# Editing an antibody Fv against an Alicyclobacillus YraN family protein

Target, a YraN family protein from Alicyclobacillus (possibly one domain of it): MSTRGGGSRAALGKLGETFACQYLQRSLGWSIYATNWRCKSGELDIVAVDGDWLVVVEVKTRSNQAYGTPLEAVHLQKVRRLRRTVAEFLSGAAPALRRALDVRFDVIGLYVRKGTVTHVEHIRHAVEAV

Starting Fv: VH: EVKLVESGGGLVQPGGSLRLSCATSGFTISDYWIAWVRQPPGKALEWLAFITSTSNFDTTDYSASVKGRFTISRDNSQSILYLQMNTLRAEDSATYYCARLGSKGEGMDYWGQGTLVTVSA VL: QVLMTQTPLSLPVSLGDQASISCRSSQSLKDINGESYLEWYLQKPGQSPKLLIYKASNRASGVPDRFSGSGSGTDFTLKISRVEAEDLGVYYCFQSALSPLTFGGGTKLEIK

A model of the two together, with the target as the first chain:
């Protein structure tokens, strides 16, 4: 007999992404353009529009209670892969979307305790767009 | 003070190749999208290609008429845009312009004077 | 590919007349924010094109206020309230909403 324990990694990640979309839409008023977009180079968790910004949002979900763990800048090798993935996304997007908006990266860290998000950390401009 | 100047046009045989240059000044070339547009004698303008700003990840796009034959590129340190044209055809005969696309959805706000390409058998 | 249809192909006017040029696109030119990516250019004889209007209704820097753009989605109009000699030439509409980017066929503004 299988019980619903807390915290398969897939279930935690899905909870986090669902919460992040709701937070962006309801609390911040952003429009969600895409979720879980994939290509050969990688995956984008959320692509959203915030005014003049096309925002690529990475969602990190943690069940650890240690708030001191930094949502640090993404490792250089991951940044290069992320940039390639975004370039592939943009190449398929309509020019009007791209012409009107600047592109940035944000990170949302979610801390989950017993299936409930207890803390949200939102880092804007987590990787400098160049 | 923004300026674009095309060069490299001339007479070429069908099937030949030619590289056009667009020298830019008065702005940082990698901050803007830049396009090539052509106009056959007595005919309408035709967009050919653009290369996006570095903040838009330096991506390129092409019209169907030139995709696979033409390549847009730029040299940021020299502030030069290029159009490499291969497998040229008579219908590629035109004046070729480079143009800067303005920020925030503004149009092609600065154009060069154009360079003439003639492809004749 | 988005087809851009301009009418009329030729527009003879007297100086001081109002002129009106139509551009229709085969697809909507609106972005996610509802703005239409439609531009107007003037090419005077022997010159490079010059930007007049962007995003359907915004005048480019240095463009006289006798030029106005209107329309949204698929139907657009350029108006010149009082035509001057320097306004003669070929007018092009251009869409930058969808790939490939496309020009209209042009409208020649000329003296009667």

Binder residues are marked HC (heavy chain) or LC (light chain), and unmarked residues are the target's. Numbering is sequential along each chain and follows no antibody scheme. All structures and binding changes here came from computer prediction, with nothing measured in a lab.

The site centered on two helical stretches, R83 to S91 and P95 to A100, with neighboring strands and loops. At the start, HC F57 lay against R83, V86, A87, L90, V103 and F105. HC CDR-H2 hydrogen-bonded to R98, HC CDR-H3 engaged R99, and the LC covered P95 and A96.

## 1. LC L101T

The first design put threonine in place of LC L101, a CDR-L3 leucine that packed against P95. For this edit, the model expected binding to fall, so the starting Fv remained the working design.

Threonine made no consistent target contact. LC Y37 reached A100 and LC S96 reached R99, but HC N56 and HC G102 lost backbone hydrogen bonds to R98 and R99, respectively. A short, polar side chain was probably a poor cover for proline's nonpolar ring.

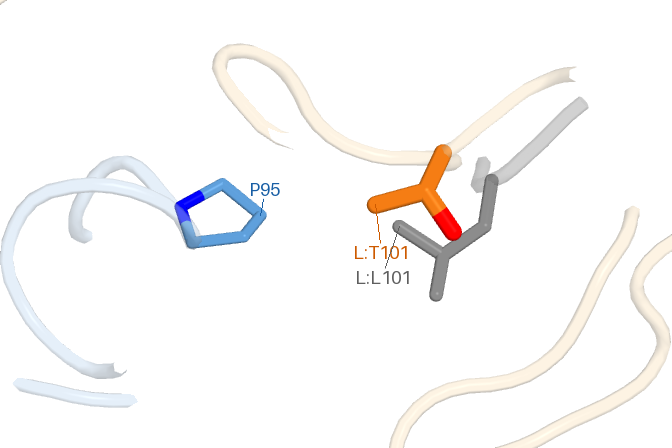
LC L101T beside P95, with the old side chain in gray, the new one in orange and target residues in blue. Dashes in these pictures mark polar contacts in a single prediction; the description keeps to bonds found in a majority of the models.

## 2. HC S55F

HC S55, in CDR-H2, only grazed V103 and V130. With phenylalanine there, the prediction was that the binder might well bind less avidly, and the edit was dropped.

The complex could not be placed with confidence, so its contacts offered no explanation. The ring may have been too bulky for this spot.

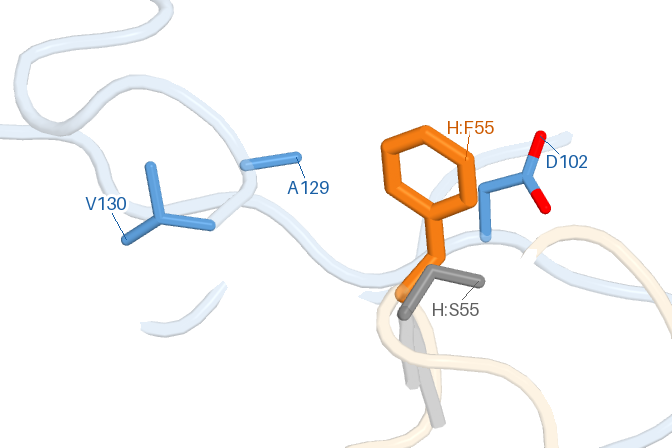
HC S55F with the target's D102, A129 and V130.

## 3. LC N33D

LC N33, in CDR-L1, brushed V49, G51 and L101. After its edit to aspartate, the binder showed a large predicted loss in affinity relative to the working design.

No reliable binding arrangement emerged. Aspartate is about the size of asparagine, which pointed to charge as the cause, perhaps through repulsion from D52 in the adjacent target loop.

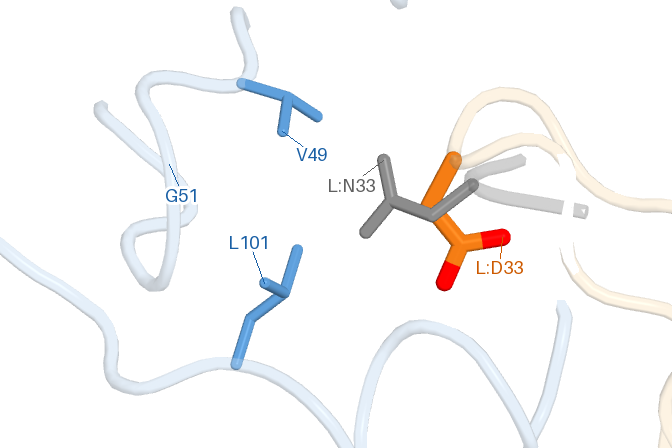
LC N33D near V49, G51 and L101 of the target.

## 4. LC N33T

The same asparagine, loosely touching V49, G51 and L101, next became threonine. The computed verdict was neutral for binding, and the working design stayed put.

Threonine just skimmed V49, and HC F57 picked up V130. HC N56 and HC G102 lost the same hydrogen bonds as in design 1, suggesting that those losses alone did not explain that earlier drop. An uncharged replacement seemed tolerable here.

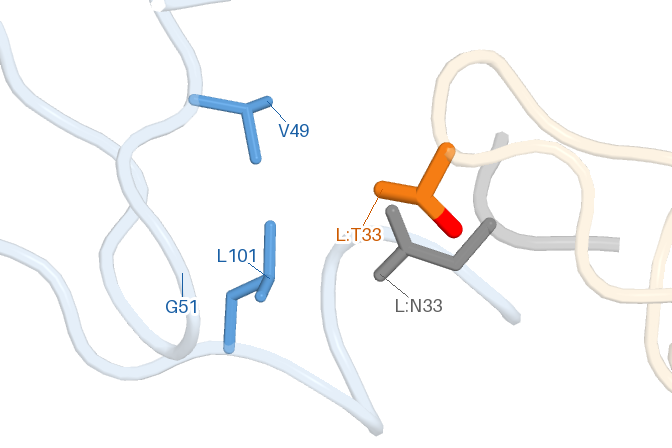
LC N33T alongside the target's V49, G51 and L101.

## 5. LC Y37S

LC Y37, in CDR-L1, rested against A96. For the edit to serine, the model expected binding to weaken, and tyrosine stayed.

The modelled complex was too uncertain to read for contacts. Serine keeps a hydroxyl but gives up the ring, so lost packing surface was a plausible cause.

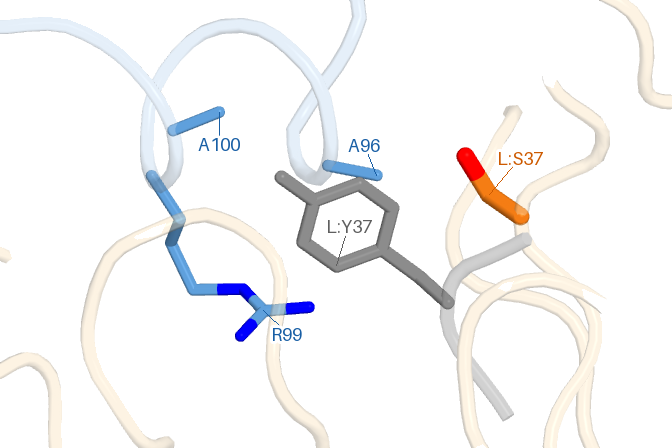
LC Y37S facing A96, R99 and A100.

## 6. LC S96G

LC S96, in CDR-L3, lightly touched P95 and A96. With glycine in its place, the model suggested more avid binding, and this became the working design.

Glycine kept those light contacts and also grazed R99. LC Y37 now packed on R99, while HC G102 lost its backbone hydrogen bond to it. Removing the side chain may have given the arginine room to settle against the tyrosine.

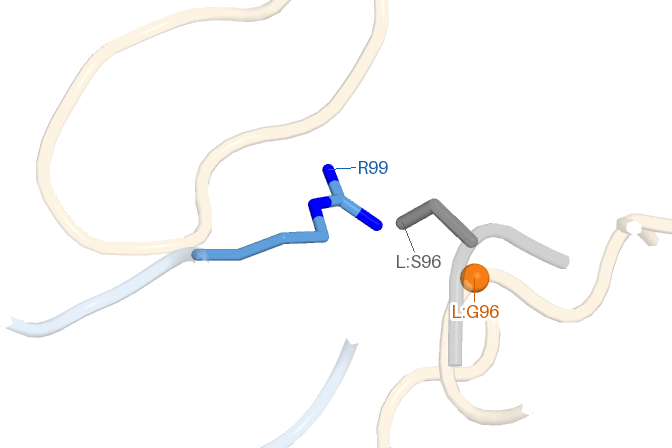
LC S96G next to the target's R99.

## 7. HC F50L

HC F50, in CDR-H2, packed against P95 in the working design. After the edit to leucine, predicted affinity declined, so phenylalanine was retained.

Leucine had no lasting contact with the target. Being hydrophobic was apparently not enough: aromatic faces stack well on proline, and leucine has neither that flat surface nor the same reach.

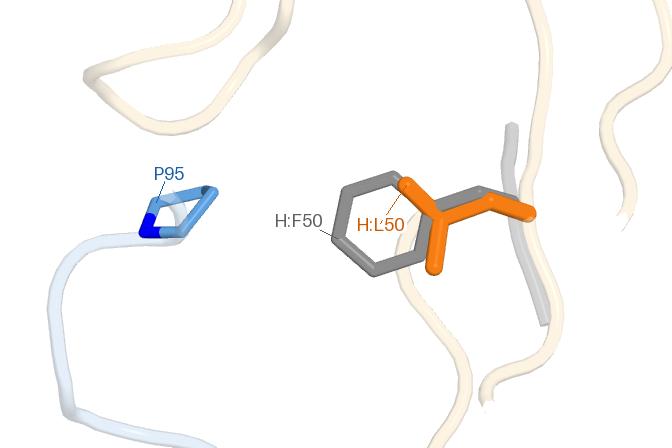
HC F50L with the target's P95.

## 8. LC Y37T

LC Y37, by now against both A96 and R99, was changed to threonine. The computed verdict was strongly destabilizing for binding, and the edit was discarded.

Threonine still met A96 but missed R99, and LC D31 lost its packing on A96. Together with the serine result, this suggested that a small side chain could not stand in for the ring.

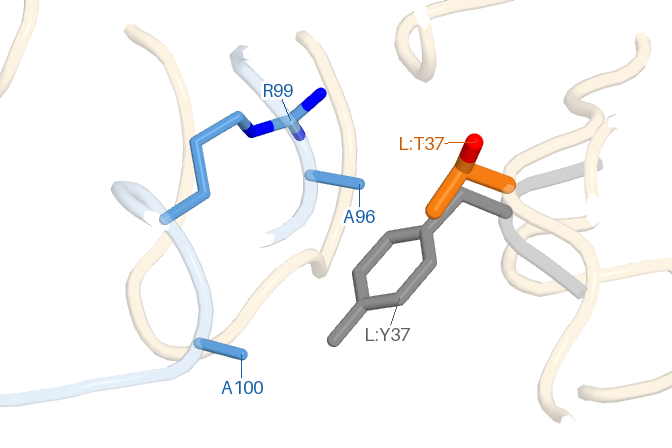
LC Y37T shown with A96, R99 and A100.

## 9. LC Y37W

The same tyrosine, packing on A96 and R99, then became tryptophan. The model expected binding to rise, and the edit joined LC S96G in the working design.

Tryptophan kept both contacts and extended to A100, although HC G105 lost its backbone hydrogen bond with R99. The broader ring probably covered more of the helix, where alanines leave a shallow nonpolar surface beside the arginine.

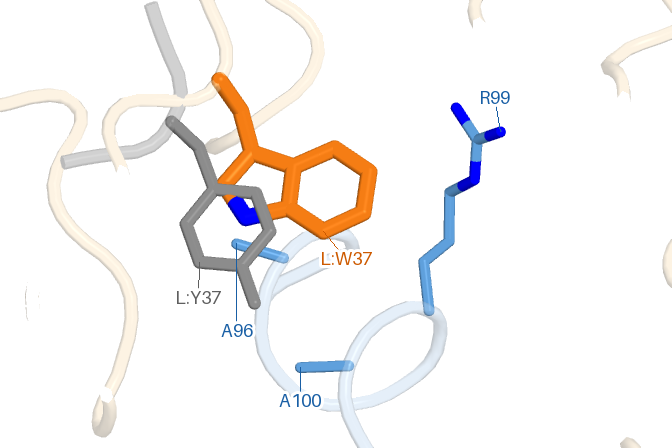
LC Y37W by the target's A96, R99 and A100.

## 10. HC I34M

HC I34, in CDR-H1, made no regular target contact. With methionine there, the binder was predicted to bind much as before, and the edit was not carried forward.

Methionine did not engage the target either. Exchanging similar hydrophobic residues away from the contact surface likely changed little.

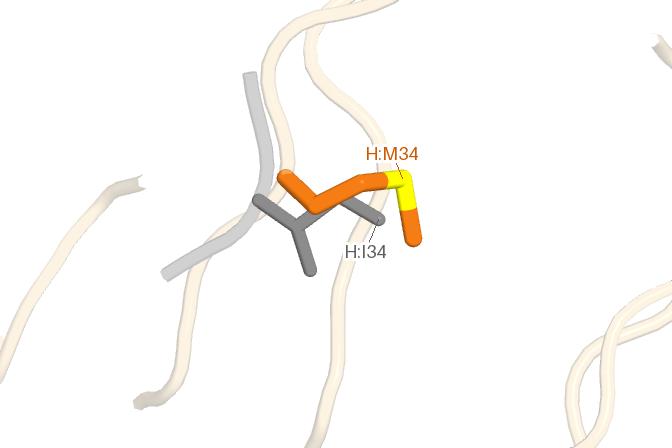
HC I34M, with no target residue close enough to draw.

## 11. HC T52P

HC T52, in CDR-H2, made glancing contact with R98. After the edit to proline, modelled affinity fell far below that of the working design.

Proline still grazed R98, and a backbone hydrogen bond to that arginine shifted from HC N56 to HC T59. So modest a change hardly explained the size of the drop. Proline restricts the backbone and lacks an amide hydrogen, so it may have strained the loop carrying HC N56 and HC F57.

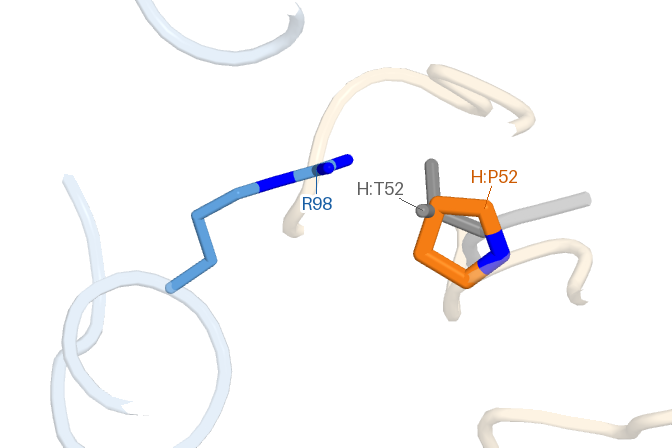
HC T52P beside the target's R98.

## 12. LC N33K

LC N33, which at this point only skimmed A100, was changed to lysine. The computed verdict was stabilizing for binding, and the working design took on this edit too.

Lysine formed a salt bridge with D52. Charge offered a consistent reading of this position: near that target aspartate, the negative residue was strongly disfavored, the neutral one made little difference, and the long, positive one helped.

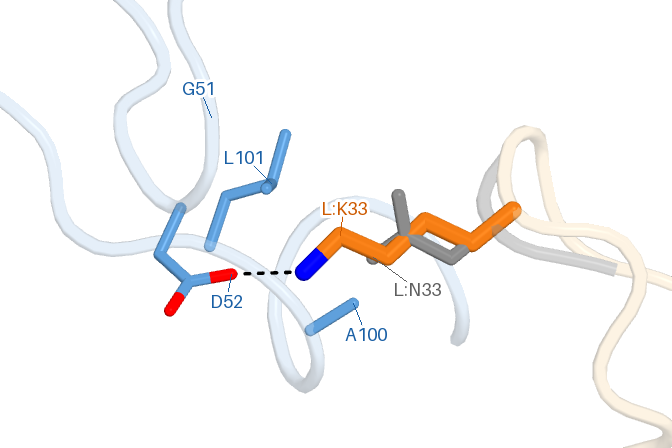
LC N33K with the target's G51, D52, A100 and L101.

## 13. HC T59D

HC T59, in CDR-H2, packed on A87 and hydrogen-bonded to R98. For the edit to aspartate, the model expected binding to drop, so threonine stayed.

Aspartate packed against R98 and formed a salt bridge with it, and LC I32 gained contact with Y33. However, the A87 contact disappeared and HC F57 came away from V103 and F105. The new charge pair apparently did not repay the lost hydrophobic packing.

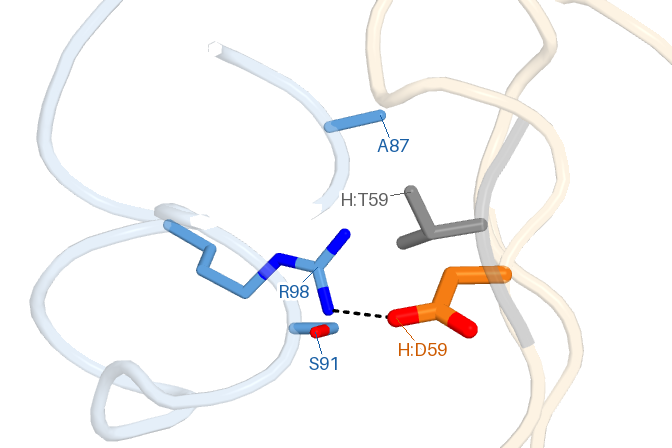
HC T59D among A87, S91 and R98.

## 14. HC F50A

HC F50, still against P95, was cut back to alanine. In the prediction, this binder held the target less avidly, and the edit was set aside.

Like leucine, alanine did not maintain target contact. HC N56 also lost packing and hydrogen bonding with R98, so the ring may have both covered P95 and supported its own loop.

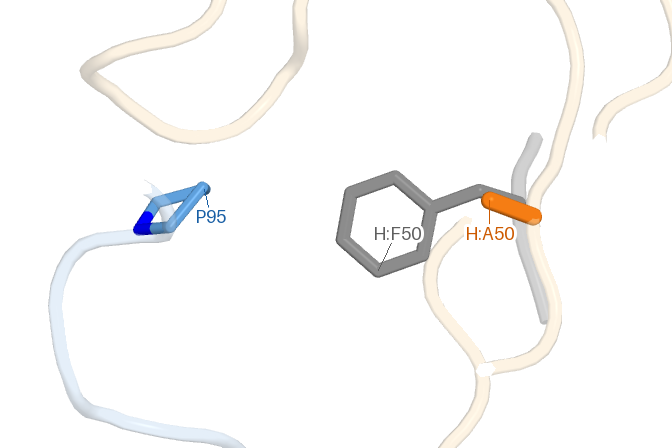
HC F50A opposite the target's P95.

## 15. LC E39I

LC E39, in CDR-L1, formed a salt bridge with R99 in the working design. After the edit to isoleucine, the binder showed a steep loss in predicted affinity, and glutamate was kept.

Isoleucine made no stable target contact. HC W33 gained packing on P95 and HC G102 regained its backbone hydrogen bond to R99, but neither seemed to compensate. The likely problem was leaving an enclosed arginine without its countercharge.

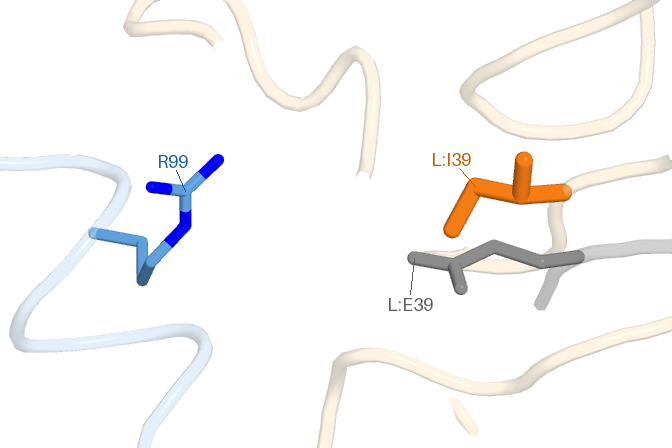
LC E39I near the target's R99.

## What this target wants from a binder

The best design overall was design 12, carrying LC S96G, LC Y37W and LC N33K. Its predicted binding was far better than the starting Fv's, though the modelled interface was only moderately confident.

Final Fv: VH: EVKLVESGGGLVQPGGSLRLSCATSGFTISDYWIAWVRQPPGKALEWLAFITSTSNFDTTDYSASVKGRFTISRDNSQSILYLQMNTLRAEDSATYYCARLGSKGEGMDYWGQGTLVTVSA VL: QVLMTQTPLSLPVSLGDQASISCRSSQSLKDIKGESWLEWYLQKPGQSPKLLIYKASNRASGVPDRFSGSGSGTDFTLKISRVEAEDLGVYYCFQGALSPLTFGGGTKLEIK

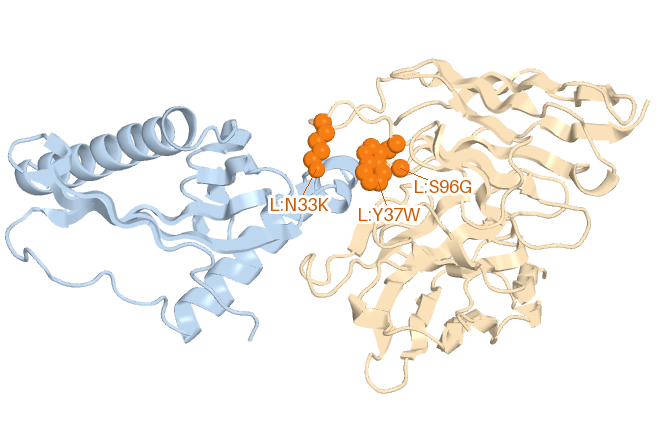
The whole final complex, with the target in pale blue, the binder in pale orange and side chains that differ from the start as orange spheres.

The predictions favored close packing around P95 to A100: an aromatic ring at HC 50 and leucine at LC 101 against P95, a large aromatic at LC 37 across A96, R99 and A100, and glycine at LC 96. They also favored matched charges, with glutamate at LC 39 for R99 and lysine at LC 33 for D52.

HC F57 covered the patch around V86, L90 and F105, HC W33 lay against R98 and R99, and HC N56 hydrogen-bonded to R98. None of these was edited, so their importance was inferred from contacts alone.

The predictions argued against shrinking the side chains that cover P95 and A96, placing aspartate near D52, removing the acidic partner of R99, or putting proline at HC 52 or phenylalanine at HC 55. At HC 59 they preferred threonine to aspartate, whose salt bridge came at the expense of neighboring hydrophobic contacts.